# Reading a Minibinder Interface on a Winged Helix-Turn-Helix Protein

Our target is a winged helix-turn-helix domain-containing protein from Oceanospirillaceae, or possibly one domain of it.

Target sequence: MKRFTKKEHIIVHLIQRGQISSWEAIASYRHTRLSTVIHELRRAGASIKTVDEPHLGGTHARYLVLDRDSVINTLTPPMRERIEFLMKSANDGTY

Starting minibinder, 82 residues: SNELISKEFIEFLKSNGIIDSEGYNELIKEAGKINLKEAVKLFVKIVVATADPPLSEKDIAEFEREAKSKFSYKLEEFKRQQ

Predicted structure:
Amino acid sequence: MKRFTKKEHIIVHLIQRGQISSWEAIASYRHTRLSTVIHELRRAGASIKTVDEPHLGGTHARYLVLDRDSVINTLTPPMRERIEFLMKSANDGTY
Amino acid sequence: SNELISKEFIEFLKSNGIIDSEGYNELIKEAGKINLKEAVKLFVKIVVATADPPLSEKDIAEFEREAKSKFSYKLEEFKRQQ
Repeated sequence: MKRFTKKEHIIVHLIQRGQISSWEAIASYRHTRLSTVIHELRRAGASIKTVDEPHLGGTHARYLVLDRDSVINTLTPPMRERIEFLMKSANDGTY
Repeated sequence: SNELISKEFIEFLKSNGIIDSEGYNELIKEAGKINLKEAVKLFVKIVVATADPPLSEKDIAEFEREAKSKFSYKLEEFKRQQ
């Protein structure tokens, strides 16, 4: 079964794109609690900076990955395997 | 504002990351049949129906406001590239 959690999709997004906003998490992954995912990653050692998104009239958080390996290094071997599989399946259609 | 959105504009939204595959699949069915305002509402409806945890009424309004802004801005950008 290839069901992946919203958190796993967000982790792939962060590894591949280096950043994500709260709007993107909702619009693309239907995950309304992005700050919780970021908190868990930070607790596990991920180097991620929070910035305010500067336009569009809202106060939306954007999260920037400062060190890609720091995110990868938070993954247990089973989780890393799942994430690598998802990245192979999802790498088409995004830049 | 009342003009009907084209298939090409919906593709532009998708390629620019404004809508996801699920939003694209539903919007493309309505190409040439709905205006920008209706397209925003349809996308928001899809997101709201599947967002988890559910969005509060305040968060729905905020999400829709942002979606309207993004769609409107991208429509202007799309027109300039034509």

The site on the target combines the helical residues K6, W23, E24, I26, A27 and S28 with the loop residues R30, T32, R33, H55, L56, G57, T59 and H60. Every structure here is predicted, and every verdict on binding is computed from those structures rather than measured.

Each step makes one mutation in the template, meaning the best design so far. Try answering each question before reading on.

## 1. K70→A

Is binding to the target preserved in the K70→A variant?

Prediction: No, it's greatly reduced.

In the binder's helix 4, K70 rests against target W23. Alanine gives that up and only grazes target L56. Elsewhere, binder D52 trades its backbone hydrogen bonds with target R30 and T32 for one with K6, and binder T50 stops packing against R30. Binder I18 and D20 gain contacts with target W23 and A27, respectively. Alanine is plausibly too short to cover the tryptophan, and K70 stays.

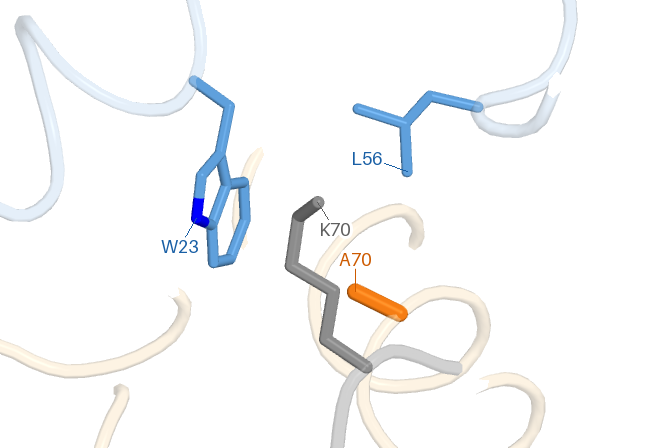
K70→A, with the old side chain in gray, the new one in orange, and target W23 and L56 in blue. In every panel, a dashed line is a polar contact in that particular model; the text goes by what most predictions agree on, which may be fewer bonds.

## 2. P53→E

Does the P53→E variant represent an improvement in binding?

Prediction: No, a regression.

The binder's loop residue P53 makes a backbone hydrogen bond to target T32 and leans on target R33. Glutamate replaces these with a salt bridge to R33. Binder D52 gains some packing but loses its backbone bond to T32, and binder L55 leaves target I26. Proline's rigidity may shape this loop in a way that a charge pair cannot replace.

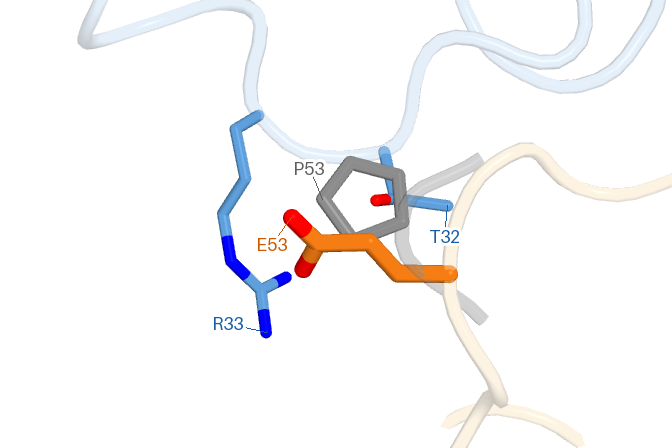
P53→E beside target T32 and R33.

## 3. F43→L

Does F43→L strengthen the binder's hold on the target?

Prediction: No, binding gets much weaker.

From helix 3, binder F43 presses against target W23 and A27. Leucine hardly reaches W23 and misses A27. Both side chains are hydrophobic, so the reach and flat face of the ring are probably what count.

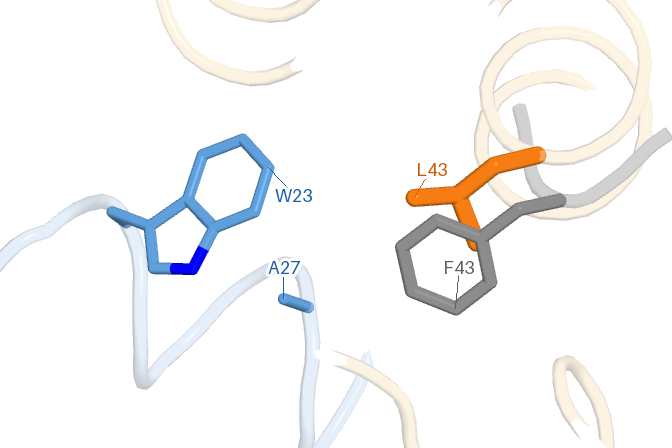
F43→L with target W23 and A27.

## 4. D20→W

Might you tell me whether D20→W makes this a weaker binder?

Prediction: Yes, a far weaker one.

D20, in a binder loop, forms a salt bridge with target R30. With tryptophan there, the binder has no reliable placement, so we have no new contacts to read. Losing the negative charge is a likely cause, and the added bulk may contribute.

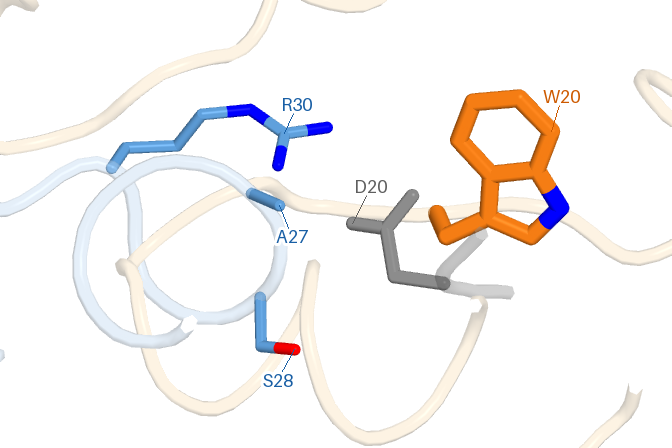
D20→W laid onto the template's pose, with target A27, S28 and R30.

## 5. E22→Q

I need a binder at least as good as the template. Does E22→Q clear that bar?

Prediction: Yes, it roughly matches it.

Binder E22, in helix 2, also forms a salt bridge with target R30. Glutamine offers a hydrogen bond instead, which appears to suffice. The pose shifts, with the same changes at binder I18, D20, T50 and D52 as in step 1. A tie leaves the template unchanged.

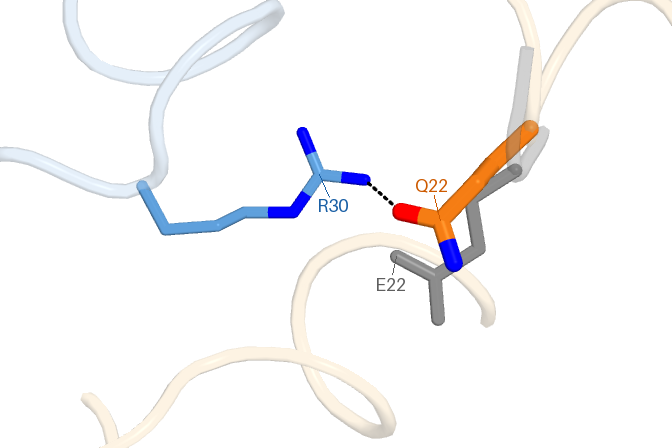
E22→Q next to target R30.

## 6. F63→V

Does F63→V improve binding to the target?

Prediction: Yes, it does.

In helix 4, binder F63 touches target W23, I26 and A27. Valine keeps W23 and I26, and the pose shifts. Binder I18 gains a backbone hydrogen bond to W23, binder D20 meets A27, and binder D52 moves its backbone bonding from target R30 and T32 to K6. Binder T50 loses its packing against R30.

A smaller hydrophobic side chain may let the helix settle more comfortably. The rearrangement alone cannot explain the gain, since steps 1 and 5 share it. V63 enters the template.

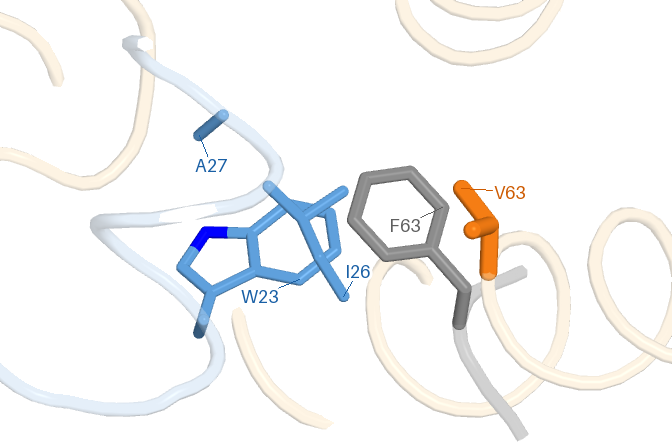
F63→V among target W23, I26 and A27.

## 7. I46→E

Is binding preserved in the I46→E variant?

Prediction: No, it's sharply reduced.

Binder I46, in helix 3, only brushes target R30. Glutamate might seem a natural partner for arginine, yet the modelled complex becomes uncertain. So slight a contact doesn't explain this; perhaps isoleucine supports the binder's own hydrophobic packing.

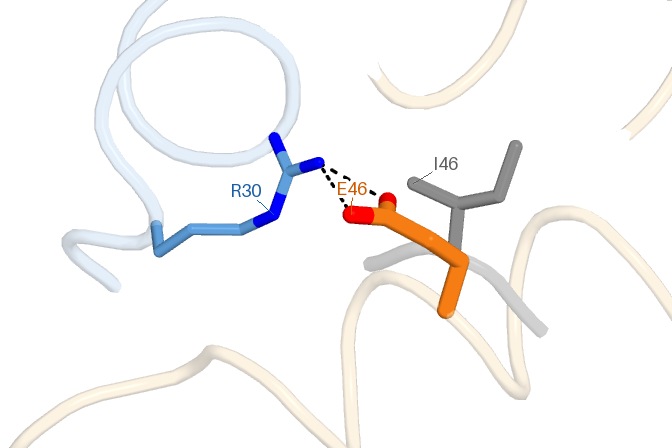
I46→E near target R30.

## 8. D59→T

Is the D59→T variant an improvement in binding?

Prediction: No, it's a step backward.

Binder D59, in helix 4, lies against target T32, and so does threonine. That contact leaves the loss unexplained. One possibility is that a negative charge is useful so close to target R33.

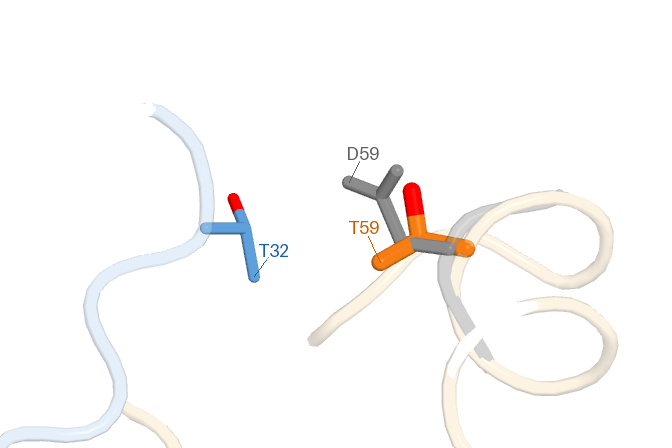
D59→T beside target T32.

## 9. K70→N

Does K70→N strengthen how the binder holds onto the target?

Prediction: Yes, it strengthens binding.

In the current template, binder K70 packs against target W23 and H60, hydrogen-bonds to H60 and forms a salt bridge with target E53. Asparagine retains only the W23 contact, so the contacts alone don't account for the gain. Exposed polar interactions often earn little against competition from water, and a shorter side chain may cover W23 while giving up less freedom of motion. N70 joins V63 in the template.

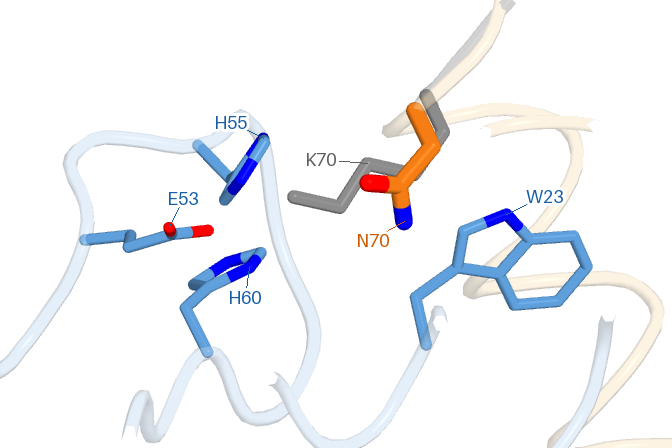
K70→N with target W23, E53, H55 and H60.

## 10. A67→E

Would you say that A67→E makes this a weaker binder?

Prediction: Yes, much weaker.

Binder A67, in helix 4, sets its methyl group against target W23. The glutamate variant finds no convincing position on the target. There is probably too little room beside the tryptophan for a longer group, especially a charged one that needs water around it.

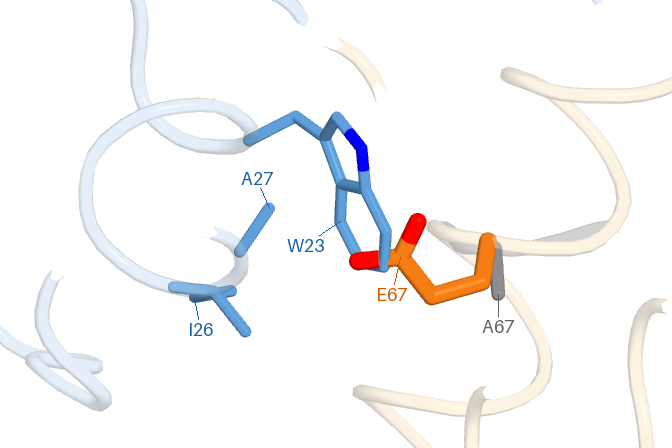
A67→E laid onto the template's pose, with target W23, I26 and A27.

## 11. I46→G

Suppose I need binding at least as good as the template's. Does I46→G deliver it?

Prediction: No, it falls far short.

Glycine removes the binder side chain that skims target R30, and again no dependable pose emerges. Glycine also tends to destabilize helices. Together with step 7, this suggests that I46 helps hold helix 3 in place, a job that neither replacement would do.

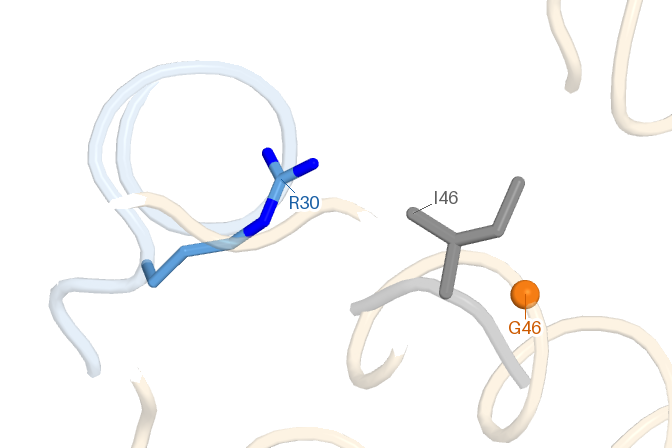
I46→G near target R30.

## 12. N70→H

Does N70→H improve binding?

Prediction: No, it's roughly neutral.

Like asparagine, histidine reaches from helix 4 to target W23, and binder D20 picks up a contact with target S28. This position seems content with a medium-sized polar residue, longer than alanine and less flexible than lysine. The template keeps N70.

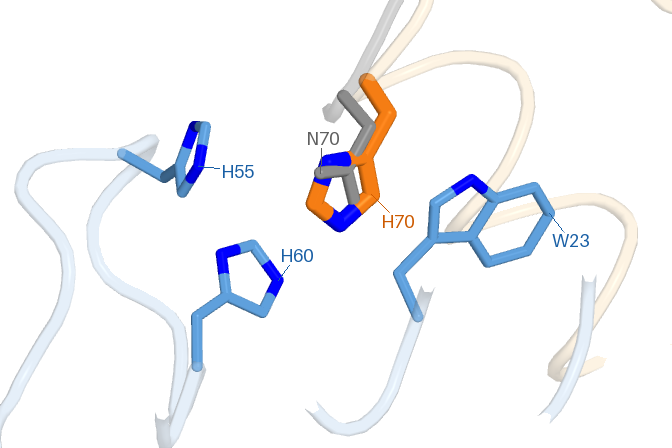
N70→H with target W23, H55 and H60.

## 13. D20→S

Does the D20→S variant preserve binding to the target?

Prediction: No, binding drops steeply.

The binder's loop residue D20 now touches target A27 as well as pairing with target R30. Serine leaves the binder's placement in doubt. Since small serine and large tryptophan both fare badly, the missing carboxylate is the simplest shared explanation.

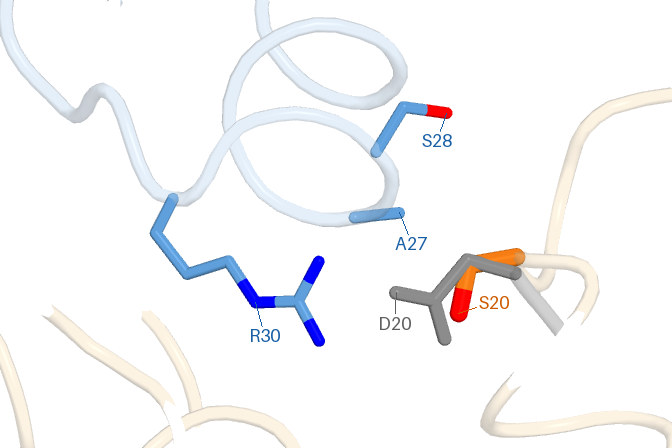
D20→S beside target A27, S28 and R30.

## 14. I18→W

Does I18→W represent an improvement in binding?

Prediction: No, it's a regression.

I18, in a binder loop, nestles against target W23 and hydrogen-bonds to it through the backbone. Tryptophan keeps both interactions and also reaches target E24. No lost contact explains the result, though the large ring may be awkward for the loop to accommodate.

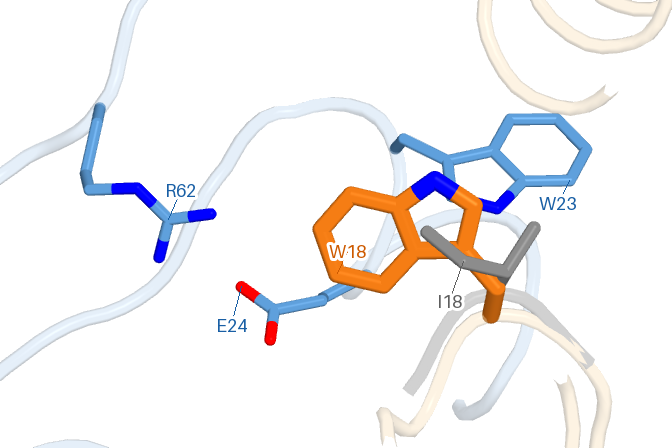
I18→W with target W23, E24 and R62.

## 15. E66→Y

Does E66→Y tighten the binder's grip?

Prediction: No, binding stays roughly where it was.

Binder E66, in helix 4, lies along target W23. Tyrosine does too, and extends to target I26 and H60. Touching more of the target brings no evident benefit here, so E66 remains.

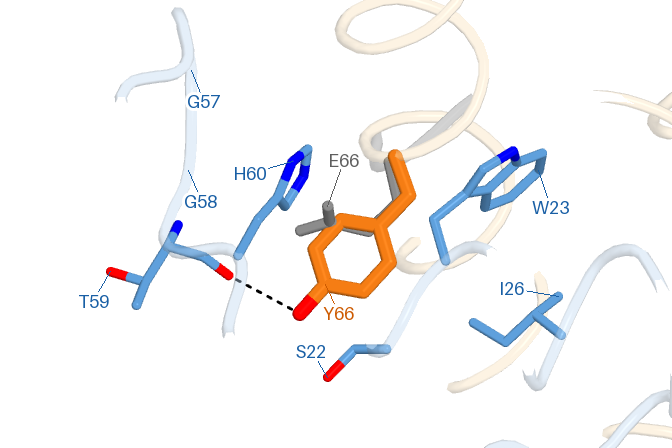
E66→Y with nearby target residues, including W23, I26 and H60.

## 16. F43→N

I wonder, does F43→N make this a weaker binder?

Prediction: Yes, weaker by a wide margin.

Asparagine puts a small polar amide where the binder's helix 3 ring meets target W23 and A27, and no trustworthy complex results. Recall that leucine also does poorly here. Both results point to a need for a large, probably aromatic, side chain.

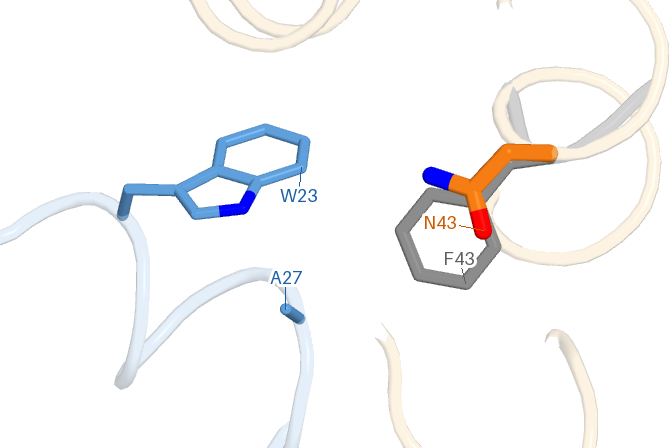
F43→N laid onto the template's pose, with target W23 and A27.

## 17. V63→I

The bar is binding at least as good as the template's. Does V63→I clear it?

Prediction: Yes, it comes out about level.

From helix 4, both residues contact target W23 and I26. Both are hydrophobic, branched near the backbone and smaller than phenylalanine, which seems to be what suits this spot. V63 is retained.

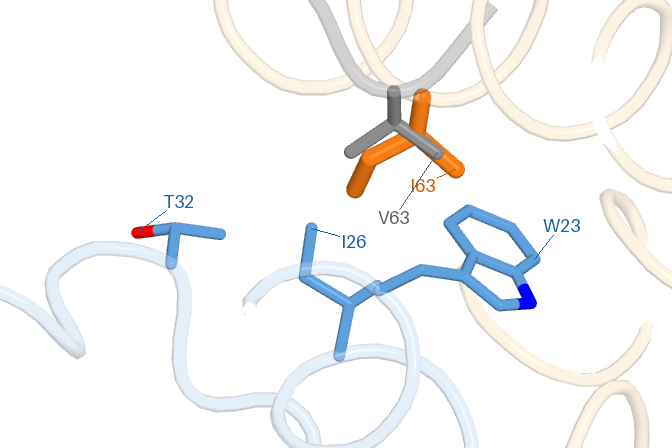
V63→I among target W23, I26 and T32.

## 18. V47→Y

Does V47→Y improve binding to the target?

Prediction: No, it makes binding far worse.

Binder V47, in helix 3, sits against target R30. With tyrosine, the binder cannot be placed with any assurance. The much larger ring may crowd the arginine and the target loop that carries it.

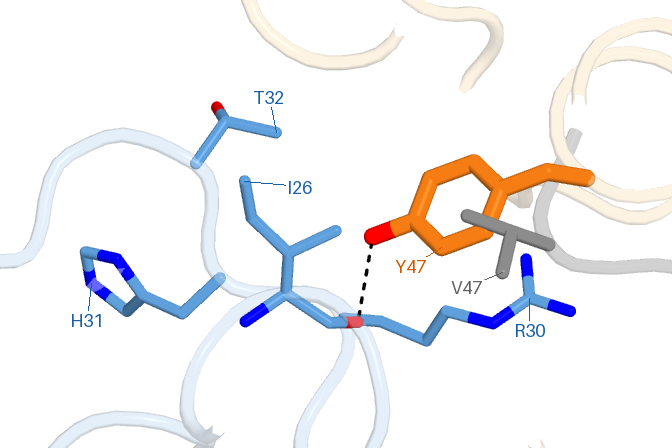
V47→Y laid onto the template's pose, with target I26, R30, H31 and T32.

## What this target asks of a binder

The best design carries F63→V and K70→N. It is predicted to bind far better than the starting design, and its interface is modelled with confidence.

Final sequence: SNELISKEFIEFLKSNGIIDSEGYNELIKEAGKINLKEAVKLFVKIVVATADPPLSEKDIAEVEREAKSNFSYKLEEFKRQQ

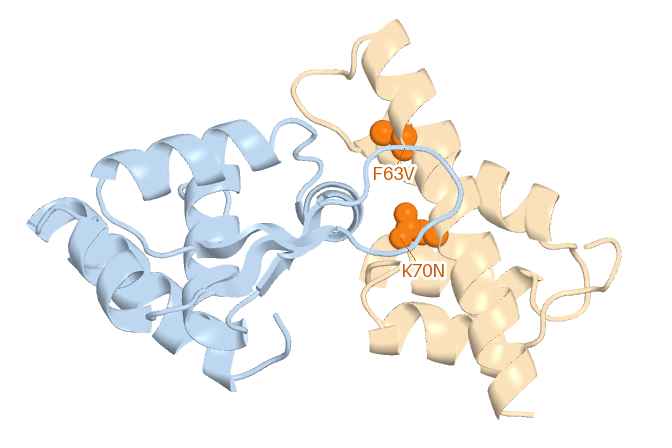
The final complex, with the target in pale blue, the binder in pale orange and the side chains that differ from the start as orange spheres.

The predictions favor a close fit around target W23 and its neighbors I26 and A27. On the binder, that means an aromatic ring at 43, valine or isoleucine at 63, a small alanine at 67, isoleucine over tryptophan at 18, and asparagine or histidine at 70. Position 66 accepts either glutamate or tyrosine.

They also favor surrounding target R30 with the binder's charged D20, a hydrogen-bonding glutamate or glutamine at 22, and a compact V47. Binder T50 adds a hydrogen bond, though it is never varied. Toward the edges, the preferred binder residues are P53 and D59, the latter forming a salt bridge with target R33 in the final model. Binder D52 and Y73 contact target K6 and H55, respectively, but their importance is untested.

The predictions argue against shrinking binder F43, cutting position 70 to alanine, removing the charge at 20 or 59, adding bulk at 18 or 47, and placing glutamate at 67. They also favor keeping the hydrophobic I46, however little of the target it touches.